Scientist: The target is ferredoxin from Actinomycetes.

Target sequence: MKITVDRTLCVGSGMCALTAPTVFDQDEVDGTVRLLDPSPGEAHHAAAREAEESCPAAAIRISNGNP

Starting minibinder sequence: SVRRAVRRIRYGHRRQRRIIREHQGRFPDLARELLDLIRESEVLMRRIDGSTDPAIMRRLLRQVMPKHDVAIHIAARILRLAQ

This is the structural model for those sequences.
């Protein structure tokens, strides 16, 4: 699984960092998503997919991952 | 926790205020709606700050969350329109 984020699309929801805290954080200065782990282990795949699915601005993109 | 959620929402308000600053000239009505929601949420979150009762804090957060949801959708709409 390979993850990218586009901070220019991010609206500061904070939900991705709450949903998948080992994969995403939230920048405390500008409020945008920070990618902590671009290739998370299998144990974190479901949470990362949930975060992508729930993002209203489509700032998270997952590729080569199995849904 | 309620406190962690409030912290995340406040960080998000920093991003949203920047969106307002950058786009209010082109989208004044949407920017005004977004700012009003931010301010309304902050009133409620200040009440959470002053509480030590988890049940009261959760009740107040439940009032914040719909406002936050609308705010993030308005912010996303501003960015889509600005493209």
């Amino acid at each position: 699984m390979k993850i990218t984020v586009d901070r220019t699309l991010c609206v500061g929801s904070g939900m991705c960092a709450l949903t998948a805290p080992t994969v995403f954080d939230q920048d405390e200065v500008d409020g945008t998503v920070r990618l902590l782990d671009p290739s998370p282990g299998e144990a974190h795949h479901a949470a990362a997919r949930e975060a992508e699915e729930s993002c209203p601005a489509a700032a998270i993109r997952i590729s080569n991952g199995n849904p | 926790s309620v406190r962690r959620a409030v912290r995340r929402i406040r960080y998000g308000h920093r991003r949203q205020r920047r969106i307002i600053r950058e786009h209010q000239g082109r989208f004044p009505d949407l920017a005004r709606e977004l700012l009003d929601l931010i301010r309304e949420s902050e009133v409620l979150m200040r009440r959470i700050d002053g509480s030590t009762d988890p049940a009261i804090m959760r009740r107040l957060l439940r009032q914040v969350m719909p406002k936050h949801d609308v705010a993030i959708h308005i912010a996303a709409r501003i960015l889509r329109l600005a493209q």

Colleague: Every structure and effect we discuss comes from computed predictions, not from measurements.

Scientist: Tell me plainly whether Pro54Glu + His73Ala in the binder helps or harms binding.

Colleague: It harms predicted binding, so the starting design remains the parent, the one we build on. Both positions are in the binder's third helix. Pro54 has no consistent contact with the target, while His73 rests against target Pro56. Losing that ring contact could be the cost, but the variant cannot be placed reliably on the target, and the two mutations aren't separated.

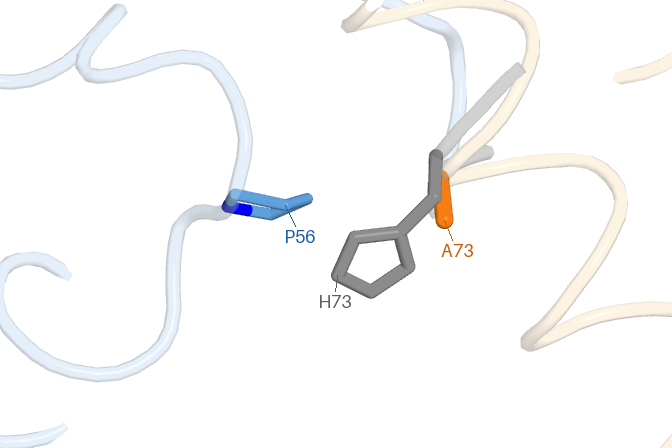
Binder His73Ala beside target Pro56, with the old side chain in gray, the new one in orange and the target in blue. In every panel, a dashed line is a polar contact in that particular model; the discussion ignores those that don't recur across predictions.

Scientist: Does Ala75Glu disrupt the binder's association with the target?

Colleague: Yes, predicted association is severely disrupted, and we keep the parent. In the third helix, the methyl group of Ala75 meets target Val11. The variant has no dependable bound arrangement, but I infer that a longer, charged side chain is a poor partner for that nonpolar valine.

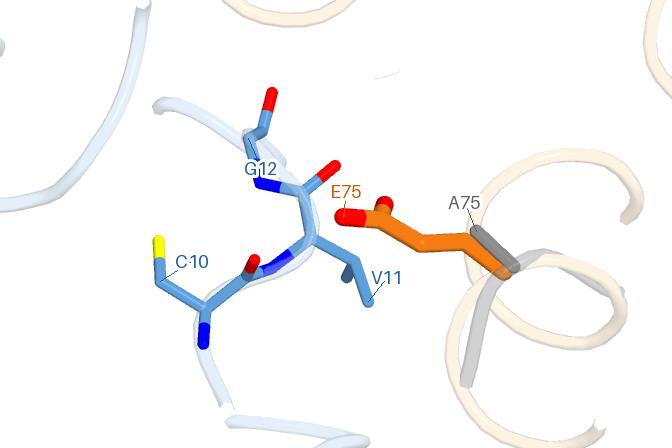
Binder Ala75Glu, laid onto the parent's pose, with target Cys10, Val11 and Gly12.

Scientist: Would you expect Arg4Thr to help this binder engage the target?

Colleague: No, predicted engagement seems unaffected, and the mutation isn't kept. Arg4, near the start of the first helix, lies against target Leu18, whereas threonine makes no lasting contact. That interaction apparently contributes little in this parent.

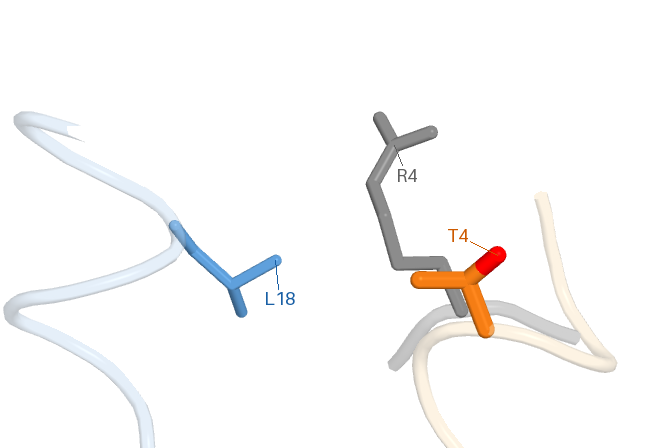
Binder Arg4Thr with target Leu18.

Scientist: Does Arg8Leu + Gly12Ser help or harm binding?

Colleague: It harms predicted binding greatly, so the parent stays. In the first helix, Arg8 touches target Leu18 and Gln26, forms a salt bridge with target Asp25, and has a backbone hydrogen bond to that same Gln26. Binder Gly12 just grazes target Val11, Gly12, Gln26 and Gly31. Leucine cannot make the salt bridge, and serine may crowd a close approach. With no trustworthy placement for the variant, either could be responsible.

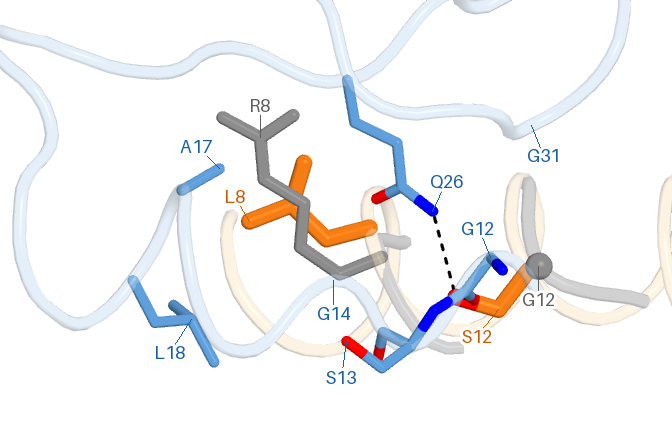
Binder Arg8Leu + Gly12Ser with target residues including Gly12, Leu18, Gln26 and Gly31.

Scientist: Does Arg8Asn + Ala75Val disrupt association?

Colleague: Yes, the predicted disruption is large, and neither mutation is kept. Asparagine gives up the charge and reach that let binder Arg8 pair with target Asp25, while valine adds a branched side chain where binder Ala75 meets target Val11. No clear binding arrangement emerges, so I can't say which matters more.

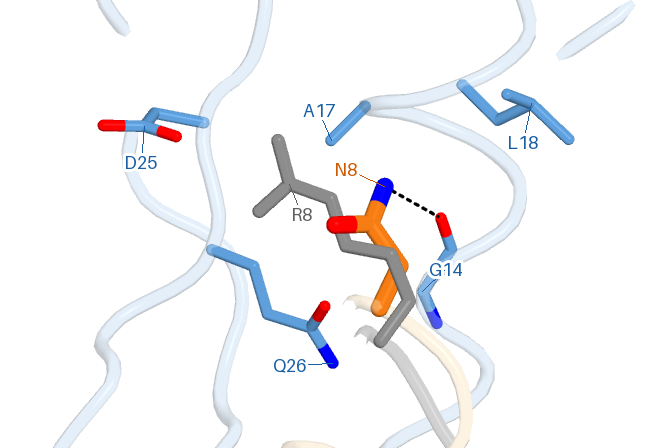
Binder Arg8Asn with target Gly14, Ala17, Leu18, Asp25 and Gln26.

Scientist: Would you expect His73Phe to help engagement?

Colleague: No, it should hinder engagement, so the parent is unchanged. Binder His73 sits against target Pro56, and aromatic rings often pair well with proline, yet the phenylalanine variant has no reliable placement. Together with the earlier alanine variant, this suggests that histidine's particular size or polarity suits the site.

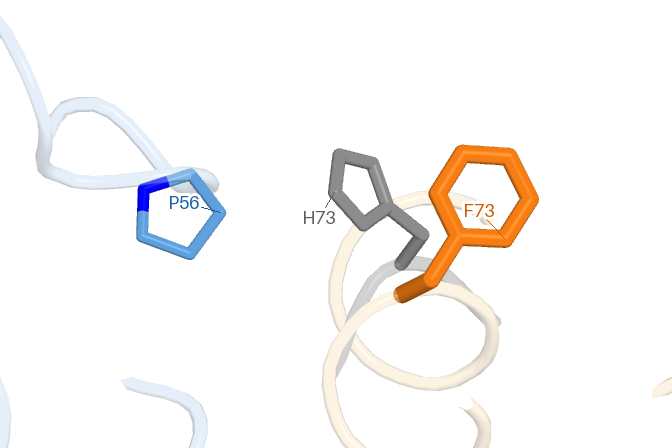
Binder His73Phe with target Pro56.

Scientist: Tell me plainly whether binder Gly12His helps or harms.

Colleague: It harms predicted binding badly, and we keep glycine. Here the first helix skims target Val11, Gly12, Gln26 and Gly31. The variant's position on the target is uncertain, but there is probably no room for a ring. Glycine's faint contacts may reflect a tight fit, with no empty pocket to fill.

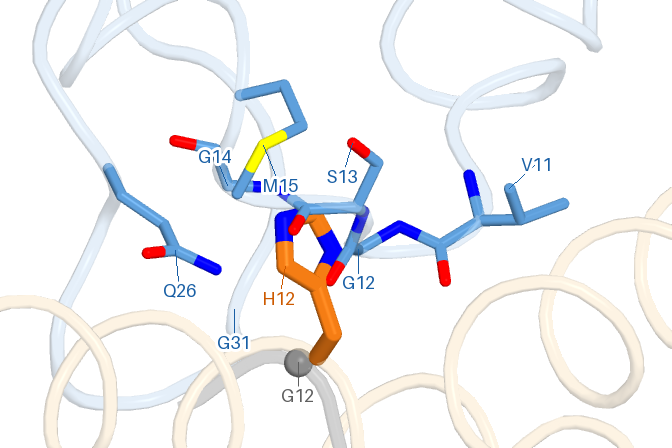
Binder Gly12His, laid onto the parent's pose, with target Val11 through Met15, Gln26 and Gly31.

Scientist: Does Ile72Thr disrupt association?

Colleague: No, predicted association is strongly promoted, and this variant becomes the parent. In the third helix, Ile72 presses against target Val11, Ser13 and Pro56. Threonine keeps the last two contacts and eases off the valine. A smaller, more polar side chain may fit better beside these target loops, although no new hydrogen bond appears to explain the gain.

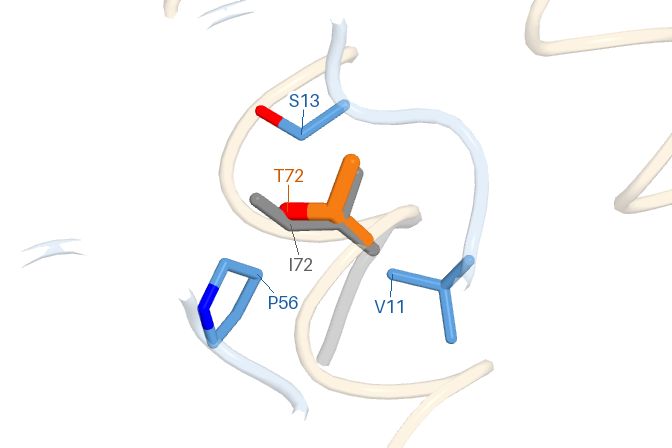
Binder Ile72Thr with target Val11, Ser13 and Pro56.

Scientist: On that parent, would you expect binder Gly12Arg to help engagement?

Colleague: No, it should hinder engagement severely, so glycine stays. The light touch on target Val11, Gly12, Gln26 and Gly31 gives way to a complex that can't be modelled with confidence. Arginine is flexible, yet it fares as histidine does, which supports the idea that space is the constraint.

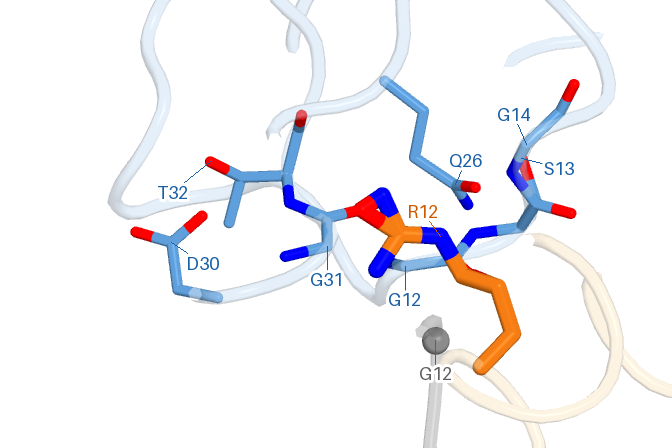
Binder Gly12Arg with target residues including Gly12, Ser13, Gln26, Asp30 and Gly31.

Scientist: Does Ala76Phe help or harm binding?

Colleague: It harms predicted binding greatly and is dropped. Both alanine and phenylalanine at this third-helix position contact target Ala57, and binder Arg15 even gains a hydrogen bond between its backbone and that of target Asp30. The contacts don't explain the loss, though the ring may be too bulky to sit comfortably.

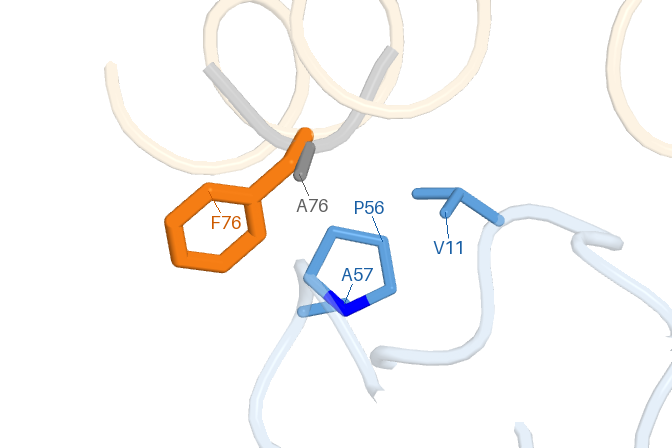
Binder Ala76Phe with target Val11, Pro56 and Ala57.

Scientist: Does Tyr11Phe + Leu79Lys disrupt association?

Colleague: Yes, association is predicted to weaken, so the parent stands. In the first helix, phenylalanine preserves the contacts of Tyr11 with target Gln26 and Glu28. In the third, lysine trades the nonpolar contact of Leu79 with target Leu9 for a hydrogen bond to the backbone of target Thr8. That may be a poor exchange, but the missing tyrosine hydroxyl could also matter.

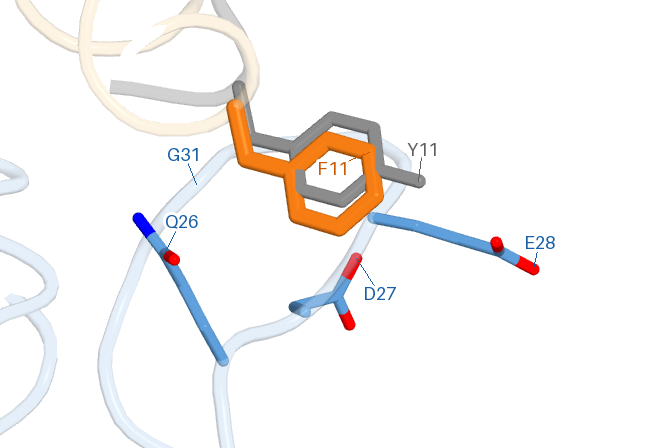
Binder Tyr11Phe with target Gln26, Asp27, Glu28 and Gly31.

Scientist: Would you expect Leu79Val to help engagement?

Colleague: No, modelled engagement is about the same, and we retain leucine. Valine still reaches target Leu9, so a shorter nonpolar side chain seems sufficient to cover that patch.

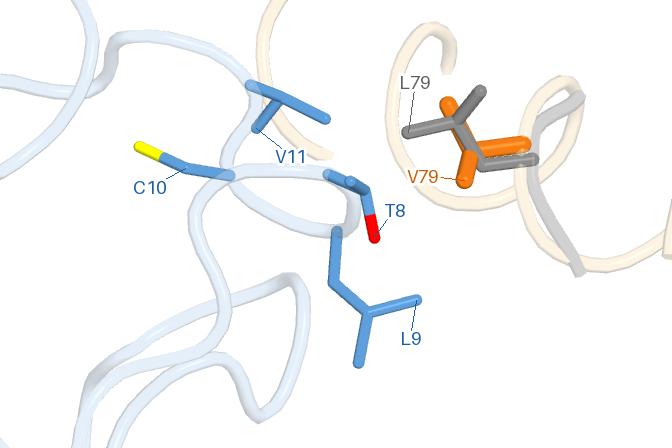
Binder Leu79Val with target Thr8, Leu9, Cys10 and Val11.

Scientist: Tell me plainly whether Arg15Val helps or harms.

Colleague: It harms predicted binding severely, so arginine stays. From the first helix, Arg15 hydrogen bonds to the backbone of target Thr8 and Cys10 and lies along target Val11, Gly12, Gly31 and Thr32. Valine keeps that packing but loses the hydrogen bonds, and binder Ile19 also loses touch with target Val11. Arginine's long reach and polar tip probably anchor this part of the helix.

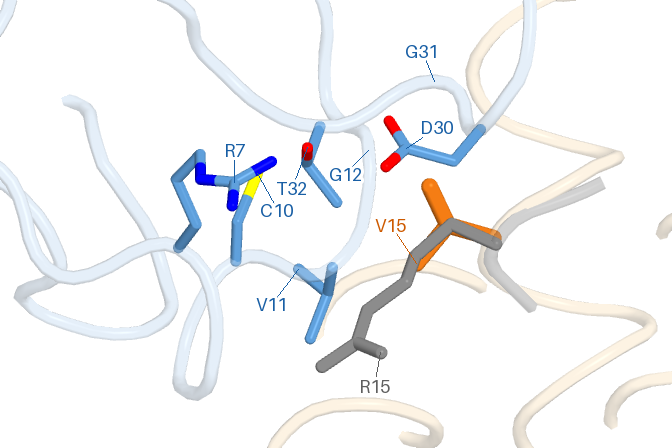
Binder Arg15Val with target residues including Cys10, Val11, Gly12, Gly31 and Thr32.

Scientist: Does Arg8His disrupt association?

Colleague: No, predicted association is promoted, and His8 joins Thr72 in the new parent. Histidine gives up the salt bridge to target Asp25 and a contact with target Ala17. It still rests on target Leu18 and Gln26, keeps the backbone hydrogen bond to that glutamine, and adds another hydrogen bond to it. The added bond plausibly accounts for the gain. The salt bridge appears dispensable, so its loss alone is unlikely to explain the earlier leucine and asparagine variants.

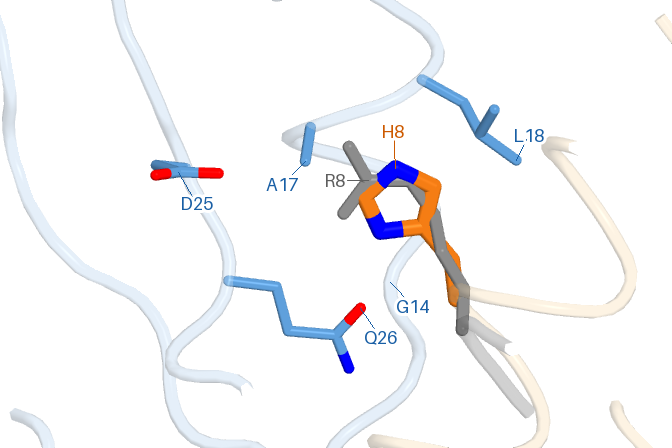
Binder Arg8His with target Gly14, Ala17, Leu18, Asp25 and Gln26.

Scientist: Would you expect Arg4Tyr + Arg15Lys to help engagement?

Colleague: No, it should hinder engagement greatly, and both are dropped. Tyrosine still touches target Leu18 but lacks the hydrogen bond that Arg4 makes to the backbone of target Ala17 in this parent. Lysine keeps contact with target Val11 and Thr32 but loses target Gly12 and Gly31, along with the bonds to the backbone of target Thr8 and Cys10. Binder Leu79 also leaves target Leu9. Given the valine variant, I suspect position 15, where positive charge alone may not suffice, but this pair doesn't isolate it.

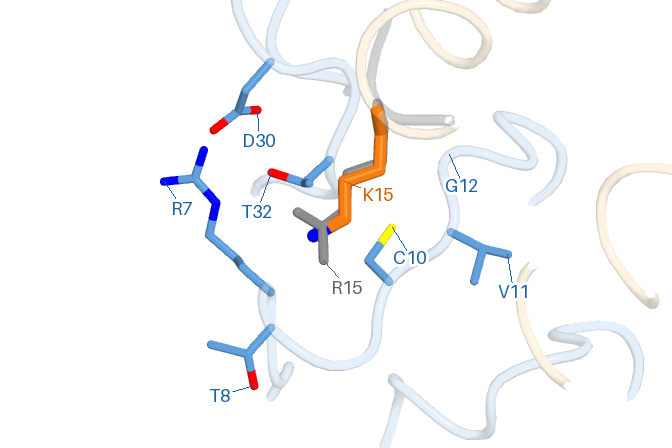
Binder Arg15Lys with target residues including Thr8, Cys10, Val11, Gly12 and Thr32.

Scientist: Does Arg58Glu + Thr72Ala help or harm binding?

Colleague: Neither, really, according to the prediction, so the parent stays. Position 58, in the third helix, makes no persistent target contact with either side chain. Where Thr72 rests on target Ser13 and Pro56, alanine only brushes them and target Val11. Elsewhere, binder Ala5 picks up target Leu18. Unless the changes offset each other, the threonine hydroxyl seems unnecessary.

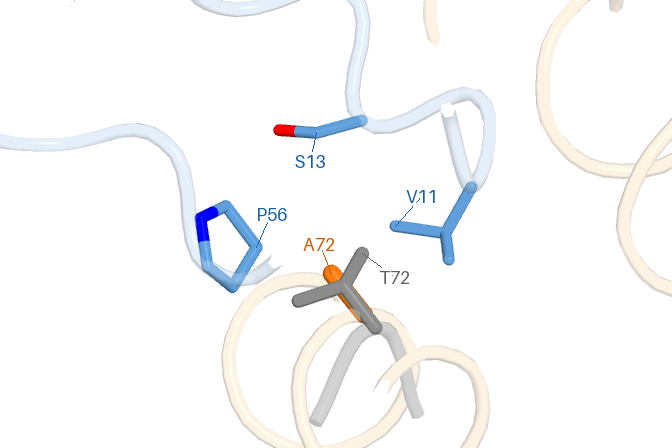
Binder Thr72Ala with target Val11, Ser13 and Pro56.

Scientist: Does Arg4Ala + Ala75Leu disrupt association?

Colleague: Yes, predicted association is disrupted, and neither is kept. Binder Ala4 loses the bond to the backbone of target Ala17 and scarcely reaches target Leu18, while binder Leu75 still meets target Val11. Binder His8 gains contact with target Gly14, and binder Gln16 bonds to the backbone of target Gly12, but binder Met65 parts from target Met15. The larger leucine may shift how the helices sit, although shortening residue 4 could also contribute.

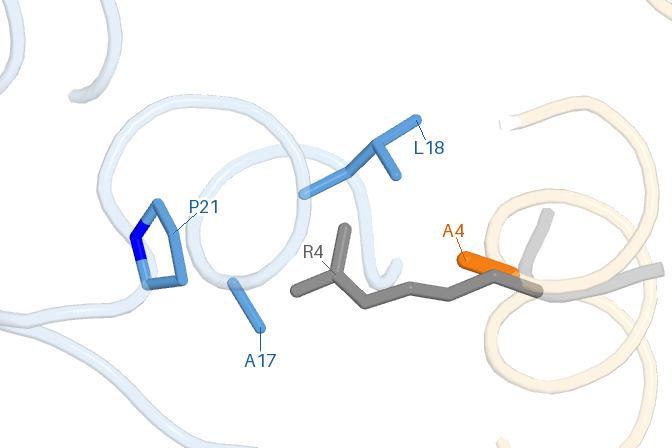
Binder Arg4Ala with target Ala17, Leu18 and Pro21.

Scientist: Would you expect Thr72Val to help engagement?

Colleague: No, it should hinder engagement, so threonine stays. Valine has nearly the same shape, with a methyl in place of the hydroxyl. It keeps target Ser13 and Pro56 and presses on target Val11, as isoleucine does. Since threonine and alanine both sit more lightly there and fare better, I infer that nonpolar bulk directed at that valine from position 72 is unfavorable.

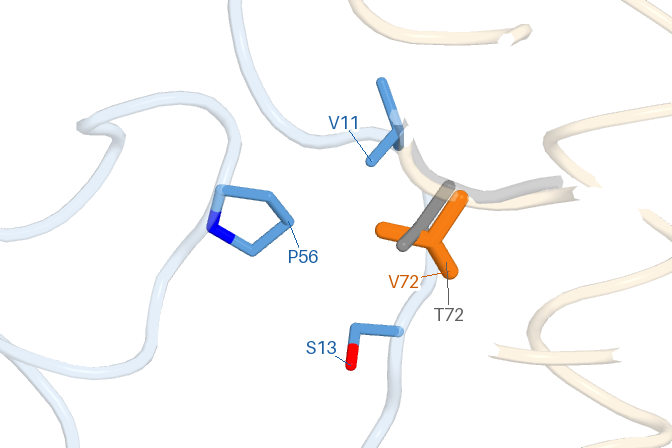
Binder Thr72Val with target Val11, Ser13 and Pro56.

Scientist: Tell me plainly whether Arg14His + Arg77Leu helps or harms.

Colleague: It helps predicted binding, and both are carried forward. In the first helix, Arg14 hydrogen bonds to the backbone of target Glu28, whereas histidine lies against target Val29. Binder Arg15 also regains the hydrogen bond between its backbone and that of target Asp30. Position 77, in the third helix, has no stable target contact before or after. A closer fit to this target loop is plausible, but an indirect effect of leucine can't be excluded.

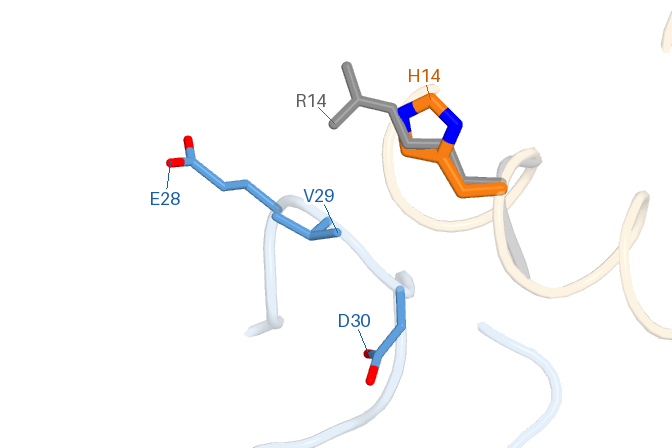
Binder Arg14His with target Glu28, Val29 and Asp30.

Scientist: Which design is best overall?

Colleague: That last variant, which carries Arg8His + Arg14His + Ile72Thr + Arg77Leu. Its interface is modelled confidently, and its predicted binding is far better than that of the starting design.

Final sequence: SVRRAVRHIRYGHHRQRRIIREHQGRFPDLARELLDLIRESEVLMRRIDGSTDPAIMRRLLRQVMPKHDVATHIAALILRLAQ

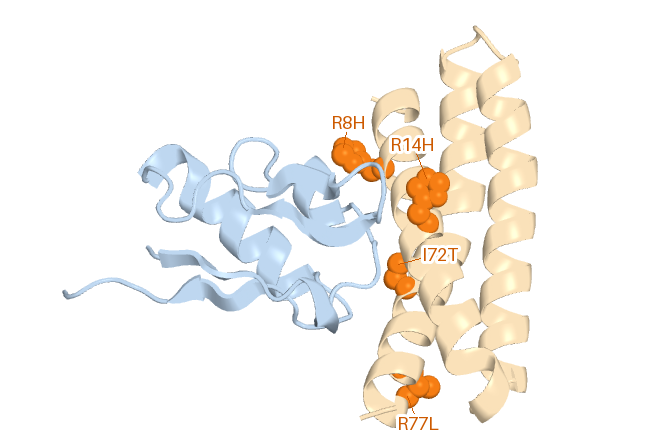
The whole final complex, with the target in pale blue, the binder in pale orange and the side chains that differ from the start as orange spheres.

Scientist: So what does this target want from a binder?

Colleague: The predictions favor two helices fitted closely around the target loop from Cys10 to Gly14. On the binder's first helix, they favor arginine at 15 to bond with the target backbone, histidine at 8 to bond with target Gln26, and glycine at 12, where room seems scarce. Binder Tyr11, Gln16 and Ile19 complete that face, and histidine at 14 is favored at least when paired with leucine at 77.

On the third helix, they favor threonine or perhaps alanine at 72, histidine at 73 against target Pro56, alanines at 75 and 76, and a nonpolar residue such as leucine or valine at 79 against target Leu9. Binder Met65 and His68 also make contact, though no variant probes them.

The things to avoid, by these predictions, are bulk at binder positions 12 and 76, charge and probably bulk at 75, isoleucine or valine at 72, and replacing Arg15. Close fit and well-placed hydrogen bonds seem to count for more here than extra hydrophobic surface or simple charge pairing.